Mutational analysis of a nanobody designed against ribosomal protein bS20

The target was small ribosomal subunit protein bS20 from a Bacillota bacterium.

Target sequence: MANIKSQIKRIEVGERNNAHHSARKSETRTQVKKAELAIAAKNKEAAAVEVNKAISLLDKLSQDGIISTNSANRKKAHLQGELAAL

Starting nanobody, numbered sequentially rather than by an antibody scheme: QVQLQESGGGLVQAGGSLRLSCAASGRTASSYIMGWFRQAPGKEREFVATVDSSGSVIVYADFVKGRFTLSRDNAKNMVYLQMNSLKPEDTAVYYCGAQKVGPGGRPSLGFKYWGQGTQVTVSS

Folding the sequences together gives this model.
Amino acid sequence: MANIKSQIKRIEVGERNNAHHSARKSETRTQVKKAELAIAAKNKEAAAVEVNKAISLLDKLSQDGIISTNSANRKKAHLQGELAAL
Amino acid sequence: QVQLQESGGGLVQAGGSLRLSCAASGRTASSYIMGWFRQAPGKEREFVATVDSSGSVIVYADFVKGRFTLSRDNAKNMVYLQMNSLKPEDTAVYYCGAQKVGPGGRPSLGFKYWGQGTQVTVSS
């Protein structure tokens, strides 16, 4: 059996990892909102900048296993399609 | 719906500052996405800055380069554009714009409501 100190350490690491993942997801959601705001403003230059930042964050979340590849690809395709329609 | 009134325009020398205000009135004015646009003579209206309904997410046009700051006070239904280090090319009529938030809090496809504009003239 793992000792009590080892089990406490595992719980503390898990809580820290969950907080880290939540912060990165929140950062990414904010960047997606920025991209959509720029698209809604009909400004190709600003939209391209904000979409590229959002894609980078989505790719990093997917590579680190925080979100699925399918989820990342869906969001990227949506943003890229909106950008192209400007 | 929402009614918008801009103020704070005027004549200023290059390097100077102006603060534009946009008063929003009407039902649910605080739930709109707000923005500033500008139009110089003979040119199309161009994006300057936009802010989400919470006031926490802001996007600027590239030409702003940190010279302008957009802020929002939902308690007063006001949106402000602080313009610093003004240049002659910033001369334009500045318009406050608004759009409804779509399903799930996402922006809709375009600004629908506009004020009448305020003139900003920057002399060299």

Nothing was measured in the laboratory; all structures and effects on binding were computed predictions.

1. The first round combined T50D and V57L in the nanobody's CDR2. Thr50 had rested against Leu37 of the target, and Val57 against the target's Lys33, Lys34 and Leu37, all on one helix. The variant came out far behind the starting design in the prediction and was dropped. It could not be placed reliably on the target. A carboxylate beside a hydrophobic leucine may have been costly, as may extra bulk at position 57, but the two effects could not be separated.

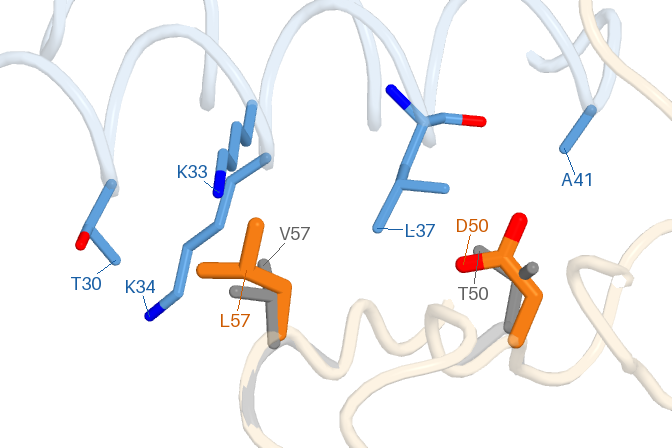
V57L and T50D overlaid on the earlier pose, with old side chains in gray, new ones in orange, and target residues Thr30, Lys33, Lys34, Leu37 and Ala41 in blue. Here and below, any dashes link polar atoms that lie close in one sampled model; the text goes by what most predictions agree on, which may be fewer bonds.

2. I58E in CDR2 was paired with F111R in CDR3. Ile58 had only grazed target Lys34, whereas Phe111 had covered the target's Ala40 and Ala41 at the end of the helix. The pair was predicted to be harmful and was not kept. Glu58 remained marginal, and Arg111 found no steady partner. Elsewhere in the binder, Arg106 gained a salt bridge to target Glu36 and Lys112 a hydrogen bond to the backbone of target Ala40, while Pro107 left target Leu37. The new polar bonds apparently did not repay the lost nonpolar contact.

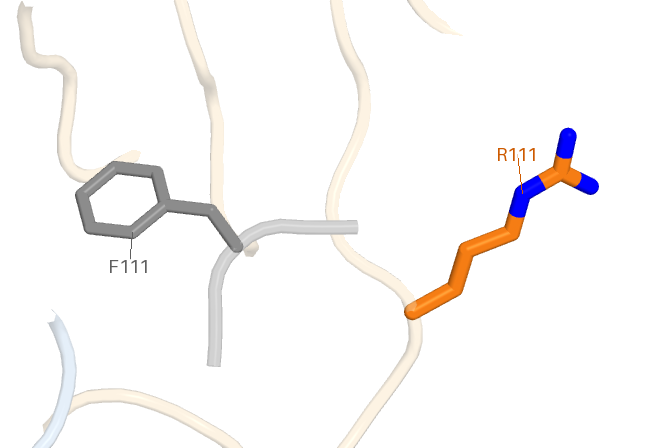
F111R, with the old binder overlaid on the new pose and no target residue near enough to be drawn.

3. G110L placed a branched side chain on a CDR3 glycine that had lightly touched the target's Ala40 and Lys42. This single mutation was predicted to destabilize the complex greatly, so the starting design was retained. No dependable binding geometry emerged. The loop may have needed a backbone conformation that glycine adopts easily, or it may have had no room for leucine.

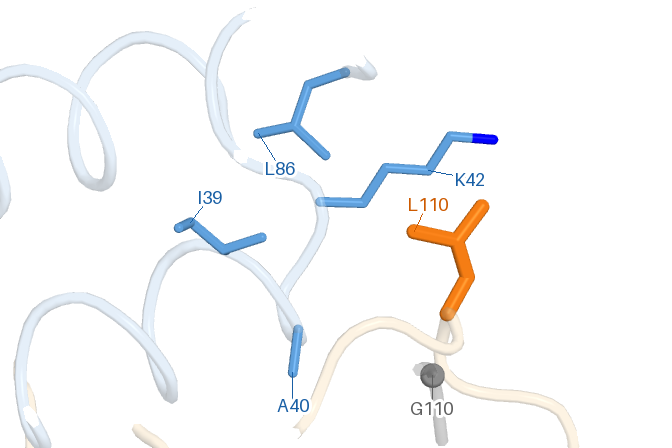
G110L beside target residues Ile39, Ala40, Lys42 and Leu86.

4. D52G removed the side chain of a CDR2 aspartate that had made only glancing contact with target Leu37. The prediction put the variant far behind the starting design, and it was discarded. Its position on the target was uncertain, and so small an original contact did not explain the loss. The aspartate may have supported the loop's shape or complemented the lysines of the target helix.

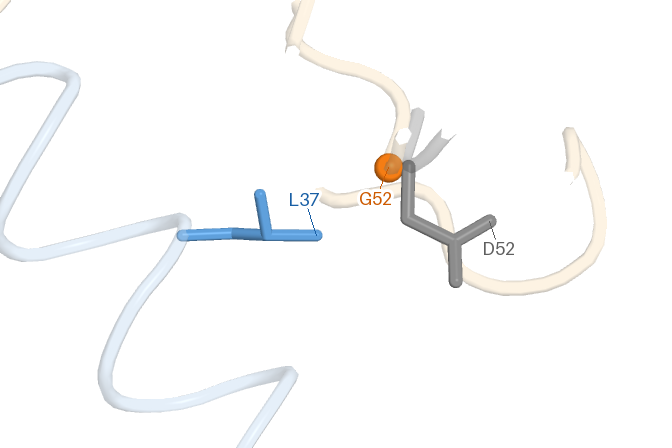
D52G beside target Leu37.

5. Two CDR3 mutations, R106Q and L109S, were made together. Arg106 had brushed the target's Glu36 and His78, and Leu109 had just reached target Lys42. They were predicted to be harmless but brought no gain, and the starting design stayed in place. Gln106 still skimmed target Glu36, while Ser109 had no lasting contact. Both original side chains probably contributed little at the rim of this interface.

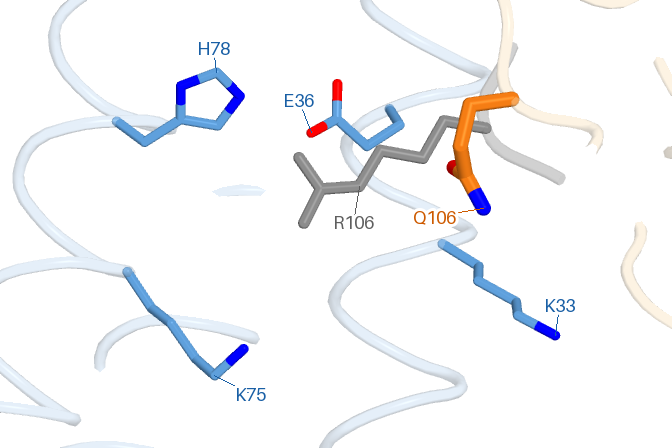
R106Q with target residues Lys33, Glu36, Lys75 and His78.

6. This round joined I33K in CDR1 to V57F in CDR2. The binder's Ile33 had leaned on target Leu37, which Val57 also touched along with target Lys33 and Lys34. A large destabilization was predicted, and neither mutation was carried forward. The modelled complex was too uncertain to supply new contacts. Plausibly, lysine brought charge into the nonpolar cluster around the target leucine, or phenylalanine crowded the helix.

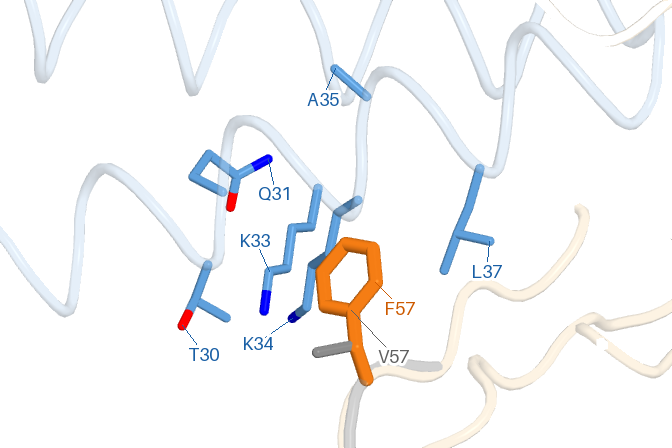
V57F overlaid on the earlier pose, with target residues including Thr30, Lys33, Lys34 and Leu37.

7. V57Y and V59A enlarged one CDR2 valine and shortened another. Val57 had lain along the target's Lys33, Lys34 and Leu37, and Val59 along its Lys34, Leu37 and Ala38. The combination was predicted to be very harmful and was set aside. No trustworthy arrangement of the two proteins was found. Every larger residue tried at position 57 had now accompanied a severe loss, suggesting limited space, although each had come with a second mutation.

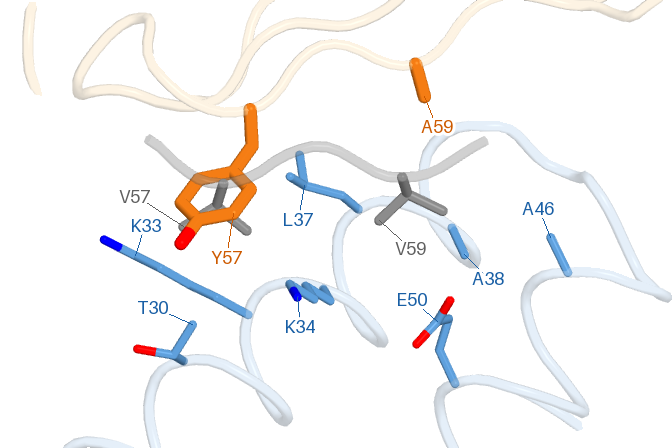
V57Y and V59A with target residues including Lys33, Lys34, Leu37 and Ala38.

8. S53R in CDR2 was introduced with F111Y in CDR3. Ser53 had lacked any steady contact with the target, and Phe111 had sat on target Ala40 and Ala41. The variant came out ahead in the prediction and became the best design so far. Arg53 likewise had no regular partner, while Tyr111 lay against target Ala41. Tyrosine preserved an aromatic face suited to the small alanine side chains, but the contacts did not explain the gain, and neither mutation could be credited alone.

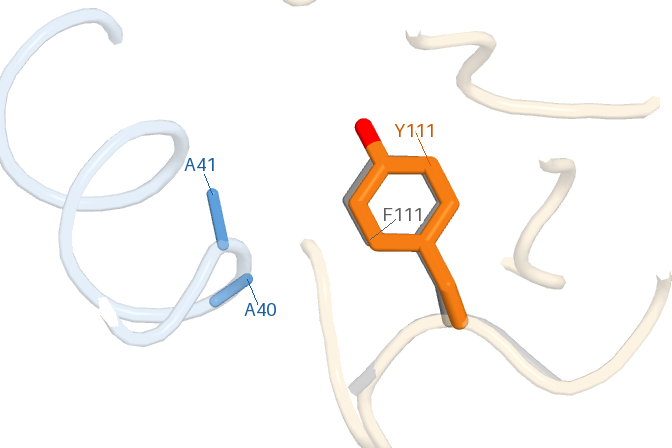
F111Y beside target Ala40 and Ala41.

9. V57A trimmed the CDR2 valine that had contacted the target's Lys33, Lys34 and Leu37. It was predicted to stabilize the complex and was carried forward with S53R and F111Y. Ala57 touched only target Lys33, and the binder's Arg106 gained a hydrogen bond to target His78. Because this mutation was made alone, it showed that a smaller residue was favored here despite touching less of the target. A methyl group probably let CDR2 settle more comfortably against the helix.

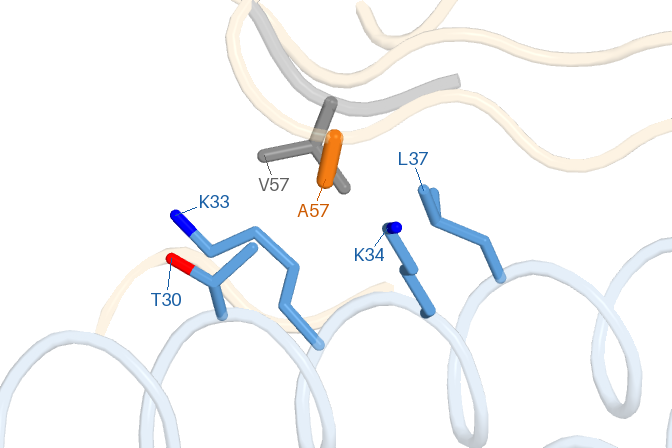
V57A with target residues Thr30, Lys33, Lys34 and Leu37.

10. A57V restored the valine, and I58A shortened its neighbor. Ala57 had rested on target Lys33, while Ile58 had scarcely reached target Lys34. In the prediction the pair fell behind the best design so far, which was retained. Val57 met the target's Thr30, Lys33, Lys34 and Leu37, Ala58 stayed peripheral, and the binder's framework residue Asp62 lost contact with target Glu45. Broader contact at position 57 again brought no evident benefit, although I58A may have shared the blame.

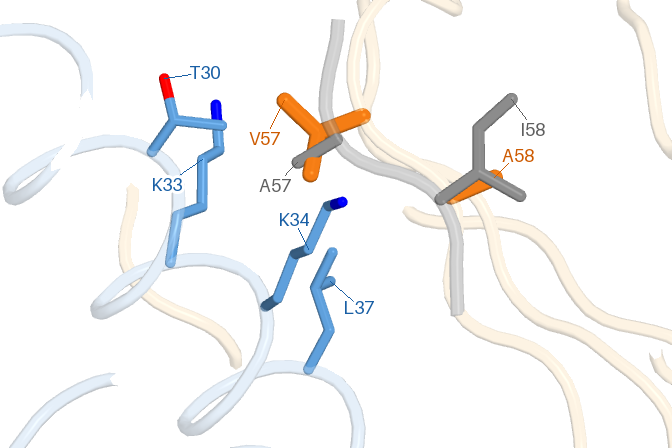
A57V and I58A with target residues Thr30, Lys33, Lys34 and Leu37.

11. T50P and D52E both altered CDR2. Thr50 had touched target Leu37, and Asp52 by now lay against target Lys33 and Leu37, forming a salt bridge with the lysine. The mutations were predicted to be severely harmful and were rejected. The variant had no well-defined placement. Proline may have distorted the strand leading into the loop, while glutamate, though still acidic, may have held its charge too far out.

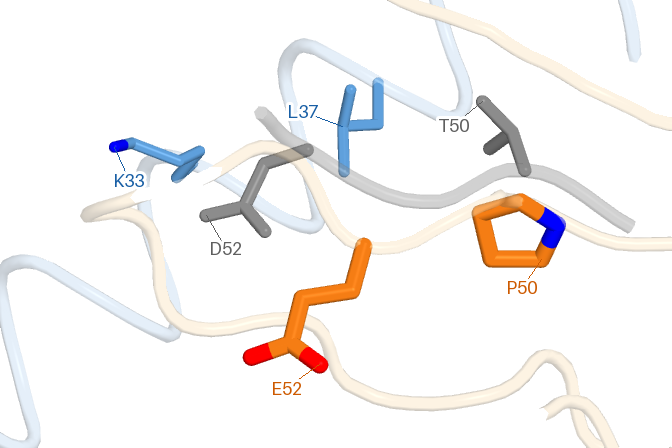
D52E and T50P overlaid on the earlier pose, with target Lys33 and Leu37.

12. Q99W put a large indole ring near the start of CDR3, where Gln99 had made faint contact with target Ala40. This variant came out far behind the best design so far in the prediction and went no further. Its binding mode could not be resolved. Tryptophan was perhaps too bulky for the space between the loop and the end of the target helix.

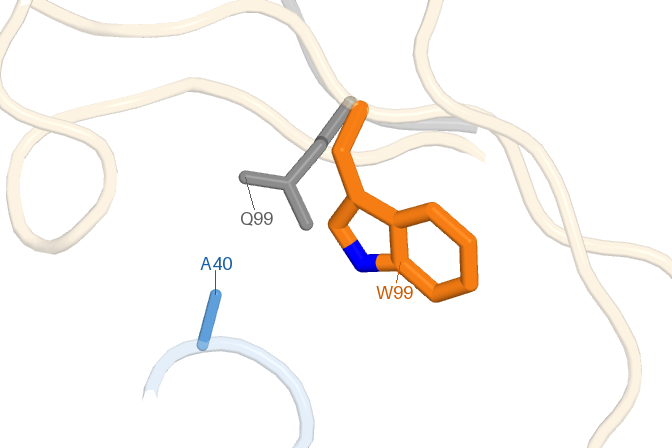
Q99W overlaid on the earlier pose, with target Ala40.

13. I33N and D52N introduced asparagines into CDR1 and CDR2. Both original residues had contacted target Leu37, and Asp52 had also paired with target Lys33. Together the mutations were predicted to destabilize the complex strongly, and they were not adopted. Both asparagines still touched the leucine, but the salt bridge was gone. The binder's Gln99 gained contact with target Ala40 and a hydrogen bond to its backbone, while binder Asp62 and Pro107 parted from target Glu45 and Glu36, respectively. The likely costs were the missing charge pair and a polar amide against a hydrophobic surface.

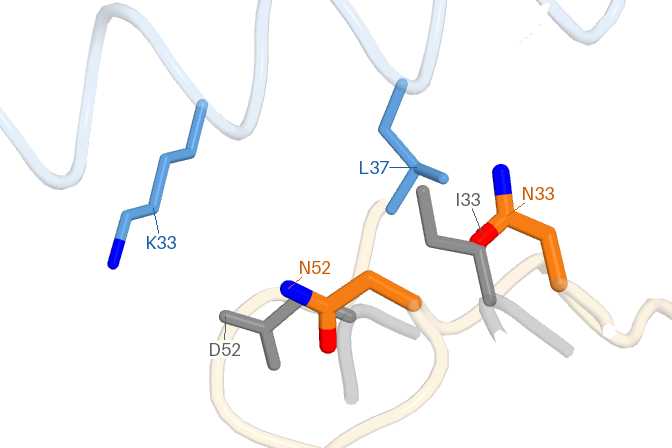
D52N and I33N with target Lys33 and Leu37.

14. D52R and V59N were combined in CDR2. Asp52 had bridged to target Lys33 and touched target Leu37, and Val59 had fitted against the target's Lys34, Leu37 and Glu50. The predicted harm was large, leaving the best design so far unchanged. No reliable complex was obtained. Arginine would have faced a lysine of like charge, and asparagine would have made the leucine's surroundings more polar; either could have caused the loss.

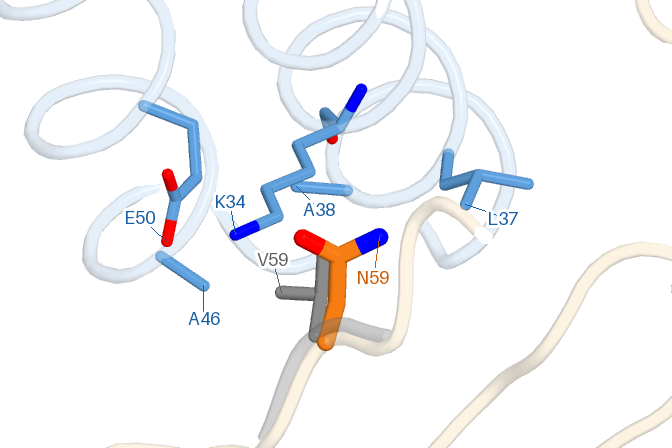
V59N overlaid on the earlier pose, with target Lys34, Leu37, Ala38, Ala46 and Glu50.

15. P107L and L109R changed CDR3. Pro107 had lain across the target's Glu36, Leu37 and Ala40, whereas Leu109 had no persistent contact. The pair was predicted to be helpful, and both mutations entered the best design so far. Leu107 met target Glu36, Ile39 and Ala40 and made a backbone hydrogen bond to target Glu82, while Arg109 only grazed target Lys42. The binder's Ser108 bonded to the same glutamate through both backbone and side chain, and its Ser56 gained a hydrogen bond to target Lys33. In exchange, binder Thr50, Val59 and Asp62 lost their respective contacts with target Leu37, Glu50 and Glu45. Replacing proline frees a backbone NH and relaxes a loop, which may have let CDR3 engage the target's C-terminal helix, although neither mutation was tested alone.

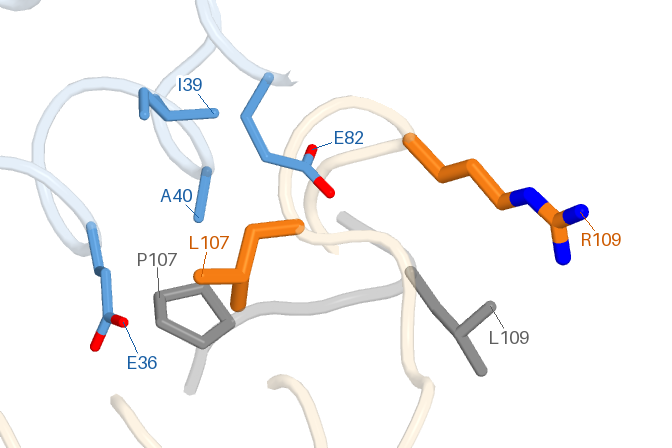
P107L and L109R, with the old binder overlaid on the new pose beside target Glu36, Ile39, Ala40 and Glu82.

16. S54T in CDR2 accompanied Y111N in CDR3. Ser54 had been at the edge of contact with target Lys33, and Tyr111 had rested on target Ala40. The variant trailed far behind in the prediction and was abandoned. It could not be positioned with confidence. As in the second round, a setback coincided with removal of the ring at position 111, suggesting that the alanine patch needed a broad nonpolar partner, though an effect of S54T could not be excluded.

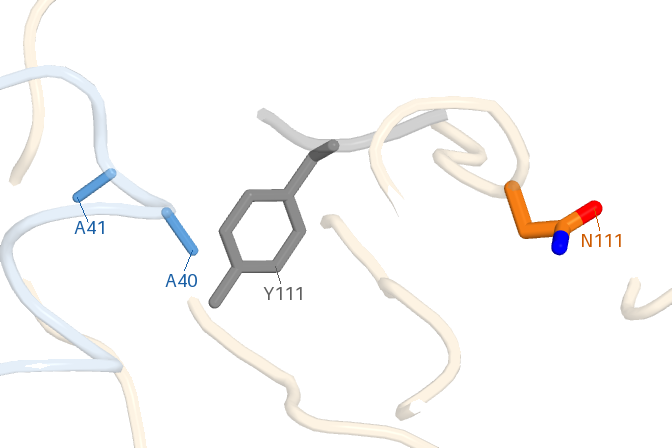
Y111N overlaid on the earlier pose, with target Ala40 and Ala41.

17. R106N and L107I altered adjacent CDR3 residues. Arg106 had lightly touched target Glu82, and Leu107 had contacted target Glu36, Ile39 and Ala40 while its backbone bonded to Glu82. The variant came out about level in the prediction and did not replace the best design so far. Asn106 had no steady partner, Ile107 only brushed target Glu36 and Ala40, and binder Ser108 lost its hold on target Glu82 and Ala85. However, the binder's Arg109 now lay against target Ile39 and formed a salt bridge with target Glu82, and its Gly110 made a backbone-to-backbone hydrogen bond with target Ala40. One way of engaging the glutamate seemed to have substituted for another.

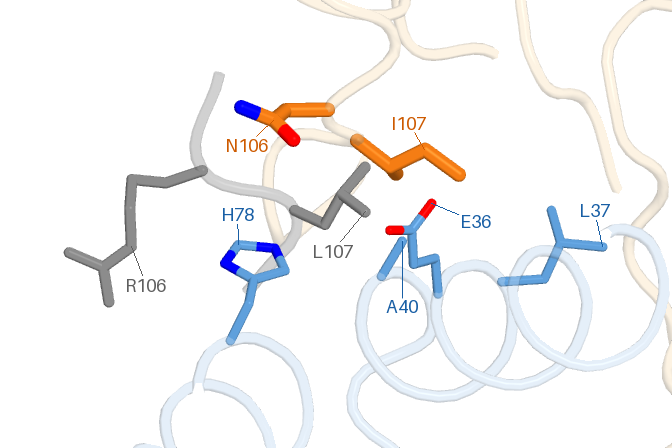
L107I and R106N, with the old binder overlaid on the new pose beside target Glu36, Leu37, Ala40 and His78.

The best design overall was that of round 15, which carried S53R, V57A, P107L, L109R and F111Y. It came out far ahead of the starting nanobody in the prediction, and its interface was modelled with confidence.

Final sequence: QVQLQESGGGLVQAGGSLRLSCAASGRTASSYIMGWFRQAPGKEREFVATVDRSGSAIVYADFVKGRFTLSRDNAKNMVYLQMNSLKPEDTAVYYCGAQKVGPGGRLSRGYKYWGQGTQVTVSS

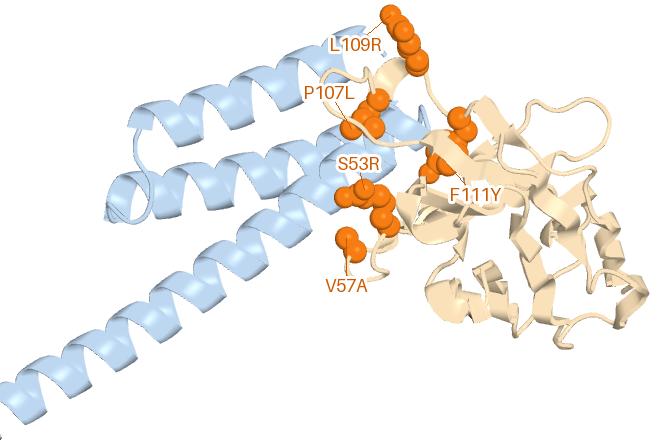
The whole final complex, with the target in pale blue, the binder in pale orange, and side chains that differ from the start as orange spheres.

Overall, the predictions favored a binder that covered the target helix from Lys33 to Ala41 with nonpolar side chains and placed polar partners at its edges. The binder's Ile33 and Val59 flanked target Leu37, and its framework residues Phe37 and Phe47, which were never varied, covered target Ala41. An aromatic residue at binder position 111 appeared to suit target Ala40 and Ala41. Opposite target Lys33, the favored arrangement was aspartate at position 52 for a salt bridge, serine at 56 for a hydrogen bond, and a small alanine at 57. CDR3 did best when it also reached target Glu82, whether through Ser108 and the backbone of Leu107 or through Arg109, while position 106 tolerated neutral amides.

The predictions argued most directly against glycine at binder position 52, tryptophan at 99 and leucine at 110, each tested alone. On the less certain evidence of paired mutations, they also disfavored other replacements of Asp52, larger residues at 57, aspartate or proline at 50, and polar or charged residues in place of Ile33, Val59 or the aromatic ring at 111.